The target is a DUF4404 family protein from Saccharospirillaceae, possibly a single domain of it.

Target sequence: MPKQELKSLFQHLRDHLPEGETSAQQKMLMDQIAYHLHDEDSPDPVDPTLRDSVEMLIEDIEVDHPKSASIARNILETLAAIGV

Starting nanobody, numbered sequentially along the chain: QVQLQESGGGLVMTGGSLRLSCAVSGRTLSTYNMAWFRQAPGKEREFVSGMLSNIDFTYSADSVKDRFTISRDKTKNTVYLQMNSLKPEDTAVYYCAAEKRGSGSLSLISDDYGYWGQGTQVTVSS

Here is the predicted structure of the unmutated complex.
Amino acid sequence: MPKQELKSLFQHLRDHLPEGETSAQQKMLMDQIAYHLHDEDSPDPVDPTLRDSVEMLIEDIEVDHPKSASIARNILETLAAIGV
Amino acid sequence: QVQLQESGGGLVMTGGSLRLSCAVSGRTLSTYNMAWFRQAPGKEREFVSGMLSNIDFTYSADSVKDRFTISRDKTKNTVYLQMNSLKPEDTAVYYCAAEKRGSGSLSLISDDYGYWGQGTQVTVSS
């Protein structure tokens, strides 16, 4: 299931971008991504809102957290592979 | 073009509740990410709670988390802020705002919002 793969990648991202190292905007983006991936009533991960949130997060963190940005790019690659 | 009008502010005792309304006209509510901001005297305007236009995701500032809930009624083209367990530090002018352009992500930054209501005063007394 693509959702299970995405959940694993997101956990990896969260492990490398803990809340103590993030701004309020970045925390909101992480919560929005989590909503798409972990809420049982949430929309399908193919919703364009998920892709947009990941792209905005990468843009926000890539200078200060390049490894975390690389993990987030793997999420984008997985979304692209399923047609998102 | 789009106009926002807040209502429901007033004076309330500590521990009380209020429900603010933001009537949206000129465009449908689903066009915009919507947020509530507030500004206390002598302070900068701060984000309170917001919601995405296209899904039911909401986000609230830590200071009001679990006490304030943003919601909408699409048939009335109206956004609400339910405020419970009010404290004196919640005293402020509350503003409804709509983001300038569609975005898949909610912004906590007031400069990203291009449409604003006039504000409604909330005063919480001891």
């Amino acid at each position: 299931m693509p959702k299970q793969e995405l959940k694993s990648l997101f956990q990896h991202l969260r492990d490398h971008l803990p809340e103590g190292e993030t701004s309020a905007q970045q925390k909101m983006l992480m919560d929005q991504i989590a909503y798409h991936l972990h809420d049982e009533d949430s929309p399908d991960p193919v919703d364009p809102t998920l892709r947009d949130s990941v792209e905005m997060l990468i843009e926000d963190i890539e200078v200060d957290h390049p490894k975390s940005a690389s993990i987030a790019r793997n999420i984008l690659e997985t979304l692209a592979a399923i047609g998102v | 073009q789009v106009q926002l009008q807040e209502s429901g502010g007033g004076l309330v005792m500590t521990g009380g509740s209020l429900r603010l309304s933001c009537a949206v006209s000129g465009r449908t509510l689903s066009t915009y990410n919507m947020a509530w901001f507030r500004q206390a005297p002598g302070k900068e305007r701060e984000f309170v709670s917001g919601m995405l236009s296209n899904i039911d995701f909401t986000y609230s500032a830590d200071s009001v988390k679990d006490r304030f809930t943003i919601s909408r009624d699409k048939t009335k083209n109206t956004v609400y802020l339910q405020m419970n367990s009010l404290k004196p530090e919640d005293t402020a002018v509350y503003y409804c705002a709509a983001e300038k352009r569609g975005s898949g992500s909610l912004s906590l930054i007031s400069d990203d919002y291009g449409y604003w209501g006039q504000g409604t005063q909330v005063t919480v007394s001891s």

Every structure and change in binding here came from a computer's assessment of modelled interfaces, and none was measured.

We began with G104Y and L108I in the binder's CDR3. G104 had made a backbone hydrogen bond to target Q32, while L108 lay against target A24, Q25 and M28, its backbone bonded to Q25. This variant was predicted to be a weaker binder than the starting design, which remained our template, the best design so far. No reliable pose emerged; perhaps tyrosine was too bulky for the glycine's place.

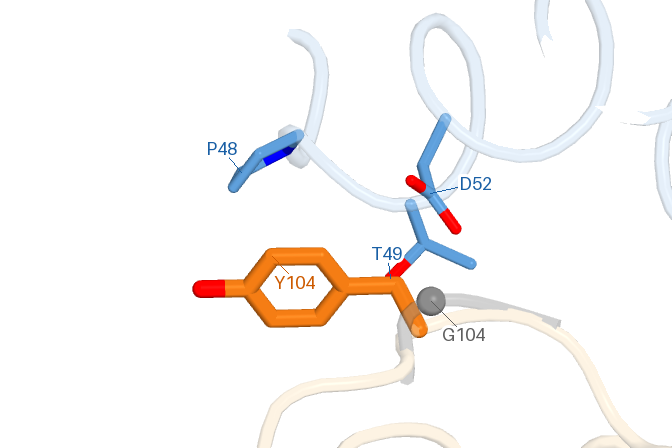
G104Y near target P48, T49 and D52, with the old side chain gray, the new one orange and target residues blue. Dashes in these pictures mark polar contacts in a single prediction; some don't hold up in repeat predictions, and the text doesn't count them.

Round two brought I55K and D56S into CDR2. I55 had rested on target Y35 and P43, and D56 had only grazed Y35. The pair strengthened the predicted association and became the template. K55 kept the Y35 contact and formed a salt bridge with target D47, while S56 hydrogen-bonded to Y35. Replacing a greasy side chain and a negative one probably suited this acidic region, despite a few contacts lost elsewhere.

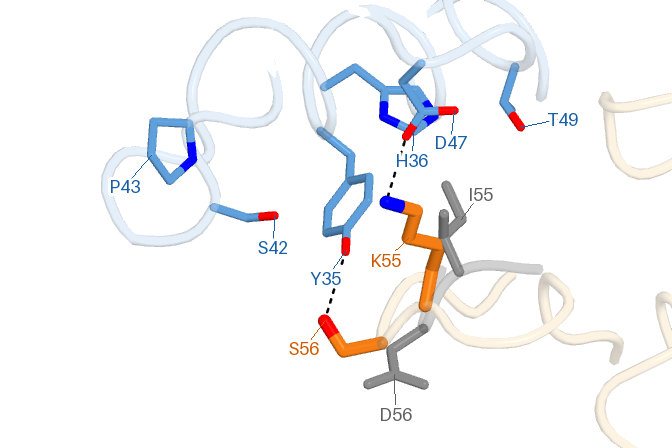
I55K and D56S with target Y35, H36, P43 and D47.

Round three combined F57H, Y59F, G104D and S107Y. F57 had covered target D31, Q32 and Y35, and Y59 had touched M28; G104 and S107 made only glancing contacts. The modelled complex was much less stable, with no dependable pose. Putting an aspartate near target D52 may have caused repulsion, but the four mutations could not be separated.

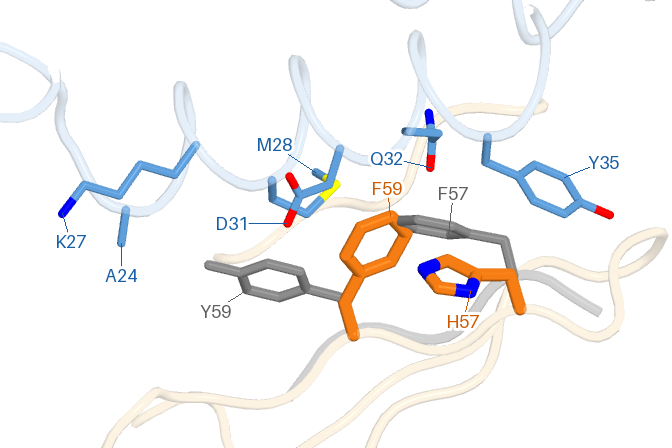
Y59F and F57H laid onto the earlier pose, near target M28, D31, Q32 and Y35.

Next came L52A, L106M and S107L. Binder L52 had contacted target Q32 and T49, L106 had leaned on M28 with a backbone bond to Q32, and S107 had brushed Q25 and M28. The prediction was a large regression from the template. The model could not place this binder reliably, possibly because the two CDR3 mutations disturbed the loop's fit against the target helix.

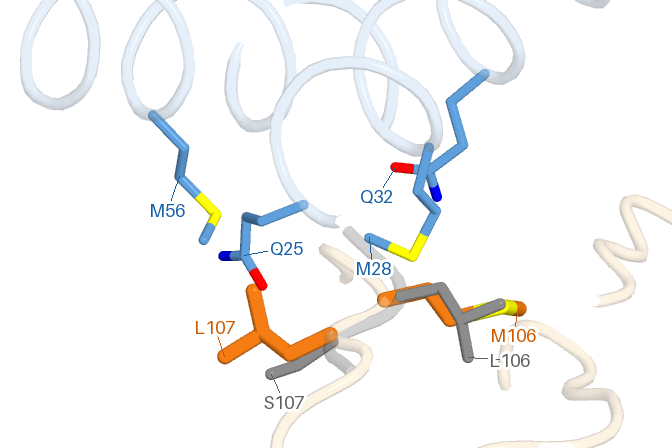
L106M and S107L with target Q25, M28, Q32 and M56.

In round five we tried S105Q and L108W. S105 had hydrogen-bonded to target S53 and touched M56, and L108 still occupied the patch formed by target A24, Q25 and M28. The variant was predicted to bind far more weakly. It had no convincing pose, and with both side chains enlarged, crowding was a plausible cause.

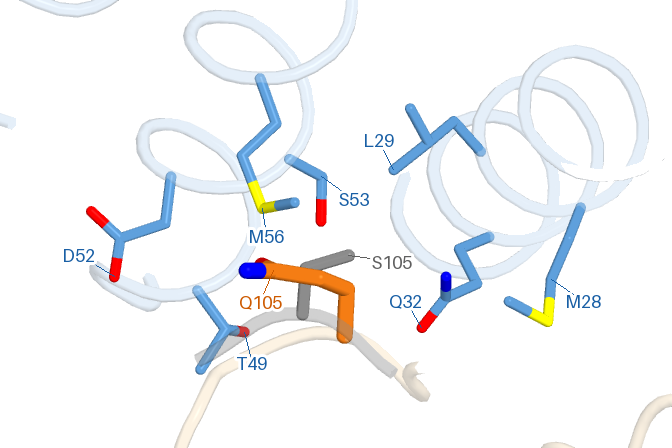
S105Q near target D52, S53 and M56.

Round six joined K55H, S105L, L106Y and L108W. K55 had supplied the salt bridge to target D47, and the other three had held CDR3 against target S53, M56, M28 and Q25. These mutations greatly weakened the computed association, leaving the pose uncertain. Histidine, being mostly neutral, would replace lysine's charge poorly, and the added bulk may also have hurt.

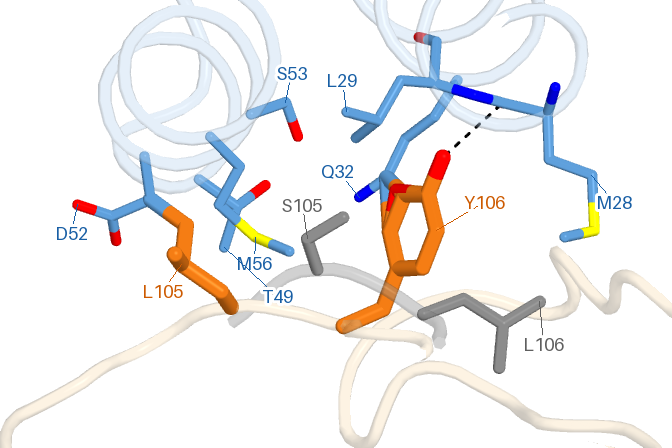
S105L and L106Y with target M28, Q32, S53 and M56.

Round seven paired K55I with G104L. The lysine had contacted target Y35 and D47, and the glycine had sat just beside target T49 and D52. The complex was predicted to be less stable, and no trustworthy pose was found. Isoleucine could not form the salt bridge, and leucine may have fitted badly among polar neighbours.

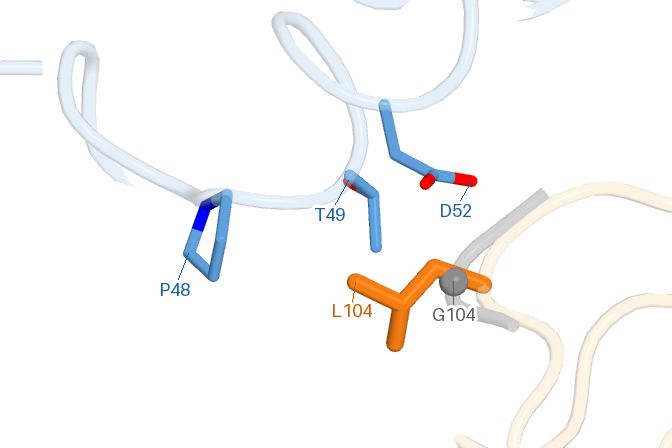
G104L near target P48, T49 and D52.

We then looked at S56I and F57I. S56 had hydrogen-bonded to target Y35, and the ring of F57 had spread over target D31, Q32 and Y35. The computed result fell far below the template, with the pose unresolved. Isoleucine offers neither a hydroxyl nor a flat ring, so both holds on Y35 may have suffered.

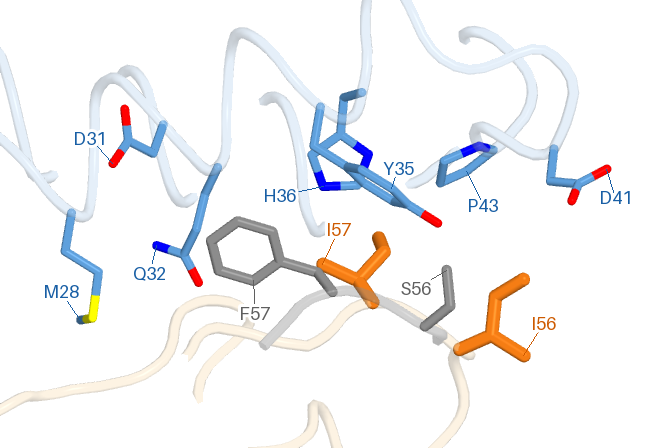
F57I and S56I with target D31, Q32, Y35 and H36.

Round nine introduced S105V and L108V. S105 had sat against target S53 and M56, hydrogen-bonding to the former, and L108 against target A24, Q25 and M28. This variant was a stronger predicted binder and took over as template. V105 traded the hydrogen bond for packing on target D52, S53 and M56, and V108 kept all of leucine's contacts. Binder F57 also regained target M28, while Y59 reached K27 and D31. Compact valines may have let the binder settle more closely.

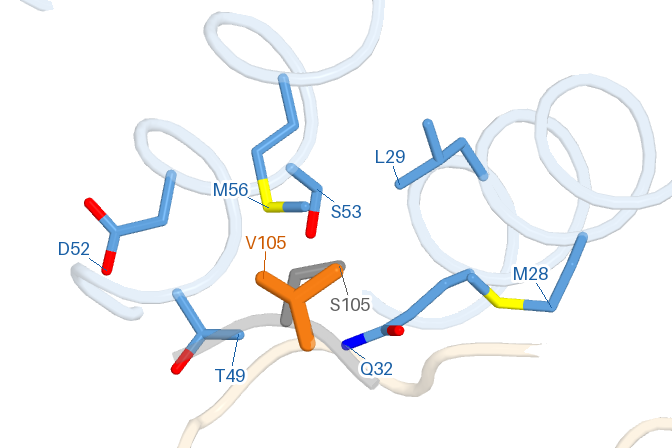
S105V with target D52, S53 and M56.

Round ten made S56Q and Y59D. S56 had bonded to target Y35 through both backbone and side chain, and Y59 had lain across target K27, M28 and D31. The predicted association weakened sharply. Q56 kept only the backbone bond, and D59 lost K27 and put its negative charge beside target D31. That repulsion probably contributed, and a new salt bridge from binder K65 to D31 did not compensate.

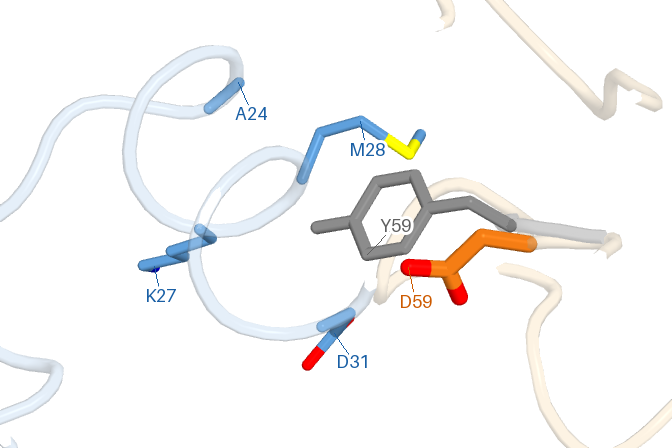
Y59D with target K27, M28 and D31.

Round eleven tested Y59V and V108Y. Y59 had spanned target K27, M28 and D31, and V108 had nestled against target A24, Q25 and M28. The modelled complex became far less stable and could not be positioned with confidence. Valine may have been too short at 59, or tyrosine too large at 108.

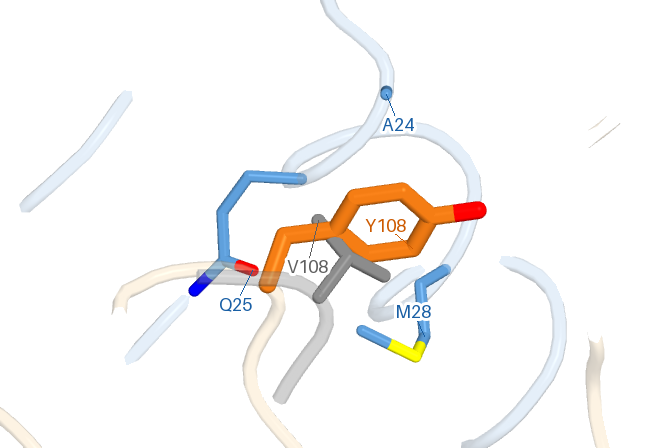
V108Y near target A24, Q25 and M28.

In round twelve the mutations were G104H and V108S. G104 had recovered its backbone bond to target Q32, and V108 had covered the target's A24, Q25 and M28 patch. The prediction was a steep step down from the template. H104 lost the Q32 bond but touched target T49 and hydrogen-bonded to D52. S108 added a bond to target Q25 but left A24, and binder F57 lost target M28. The new polar contacts apparently could not replace what was given up.

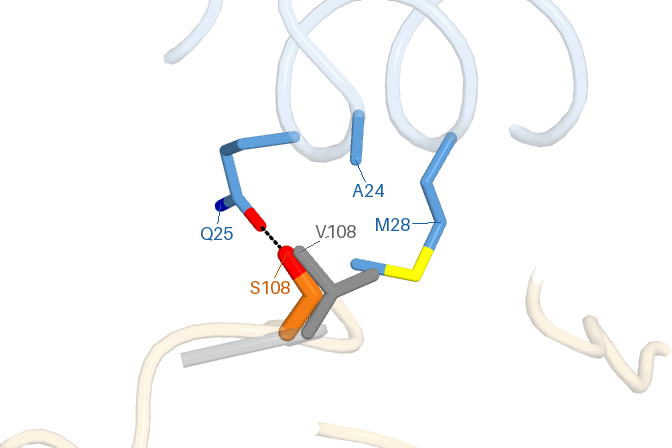
V108S with target A24, Q25 and M28.

Round thirteen combined L52I, F57W and S107T. L52 had touched target Q32, F57 had covered target M28, D31, Q32 and Y35, and S107 had only skimmed Q25 and M28. The variant was predicted to bind more strongly, so we carried it forward. W57 kept the same partners, T107 gained a hydrogen bond to target Q25, and I52 made little contact, while binder S56 lost its backbone bond to target Y35. The new bond or the broader ring could have explained the gain.

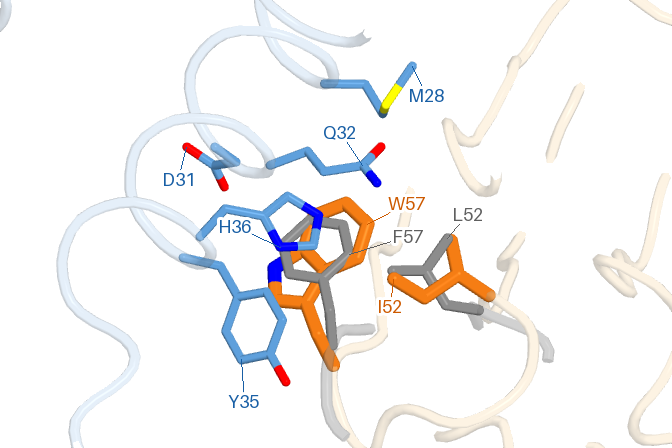
F57W and L52I with target M28, D31, Q32 and Y35.

Round fourteen brought W57F, G104S and T107S. W57 had lain along the target helix from M28 to Y35, G104 had bonded through its backbone to target Q32, and T107 had bonded to Q25. Relative to the template, the predicted association was much weaker. F57 kept the same partners, and S104 retained Q32 while adding target T49 and D52, but S107 lost the Q25 bond. That loss may have mattered, though the contacts hardly explained so large a drop.

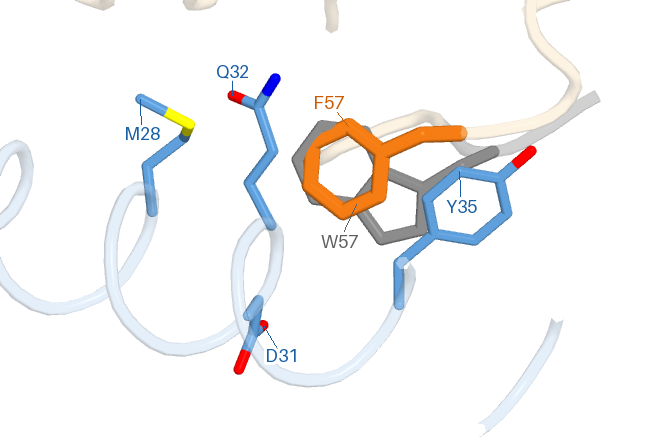
W57F with target M28, D31, Q32 and Y35.

Round fifteen changed CDR3 with S103N, G104L, T107V and I109M. S103 had lightly touched target T49 and D52, G104 had bonded to Q32, and T107 and I109 had both engaged Q25. The complex was computed to be much less stable, without a credible pose. Valine lacks threonine's bonding hydroxyl, and leucine may have crowded position 104.

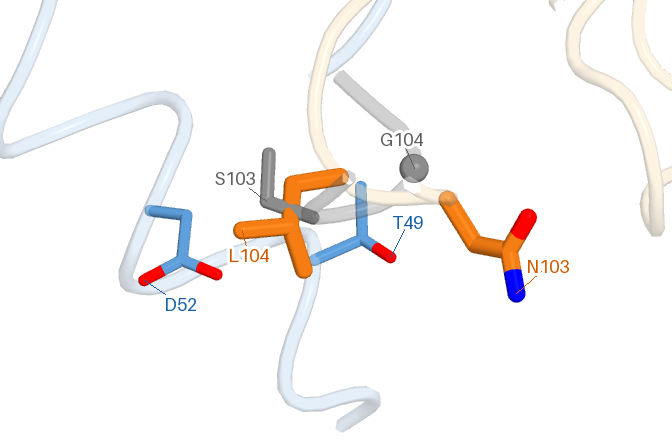
G104L and S103N near target T49 and D52.

Round sixteen combined I52P, W57F, Y59H and G104S. I52 had grazed target Q32 and H36, W57 had covered M28, D31, Q32 and Y35, Y59 had rested on M28 and D31, and G104 had bonded to Q32. The prediction was an improvement, and this became the template. H59 kept its packing and added a hydrogen bond to target D31, F57 let go of M28, S104 kept the Q32 bond, and P52 stayed marginal. Binder K55 gained target H36 and T49 and a second salt bridge, to E40. Those added contacts plausibly helped. W57F and G104S had also appeared in round fourteen, so their accompanying mutations evidently mattered.

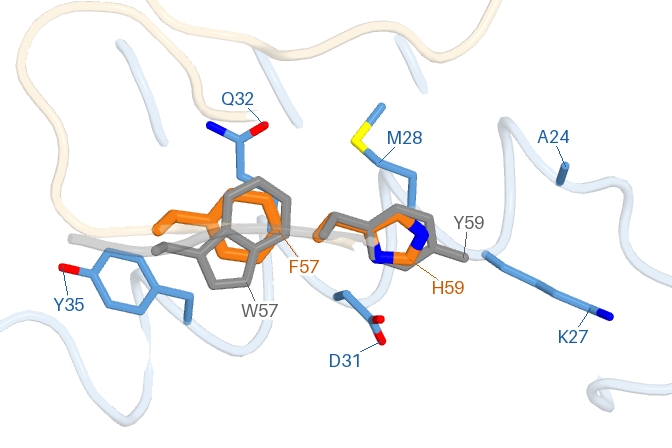
W57F and Y59H with target M28, D31, Q32 and Y35.

That design was the best overall, with a confidently modelled interface and predicted binding far better than at the start. It carried L52P, I55K, D56S, Y59H, G104S, S105V, S107T and L108V.

Final sequence: QVQLQESGGGLVMTGGSLRLSCAVSGRTLSTYNMAWFRQAPGKEREFVSGMPSNKSFTHSADSVKDRFTISRDKTKNTVYLQMNSLKPEDTAVYYCAAEKRGSSVLTVISDDYGYWGQGTQVTVSS

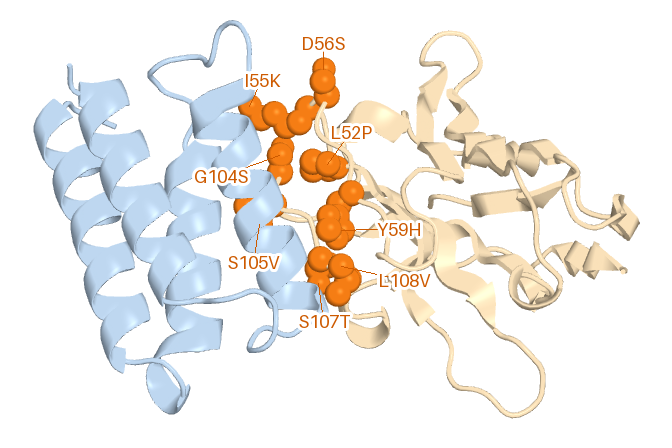
The whole final complex, with the target pale blue, the binder pale orange and side chains differing from the start as orange spheres.

So what did this target want? Mutations always came in groups, so each preference is an inference. In CDR2, the predictions favored lysine at 55 for the target's acidic E40 and D47, serine at 56, and phenylalanine or tryptophan at 57 over target D31, Q32 and Y35. At 59 they favored a ring able to donate a hydrogen bond, with histidine reaching target D31.

In CDR3, they favored glycine or serine at 104 and leucine at 106, both with backbones bonded to target Q32. Valine suited 105, against target S53 and M56, and 108, against target A24, Q25 and M28. Threonine at 107 and isoleucine at 109 completed the hold on target Q25.

The predictions argued against bulky side chains at binder positions 104, 105, 107 and 108, against negative charges beside target D31 or D52, and against giving up the lysine at 55 or the hydrophobic packing around target M28.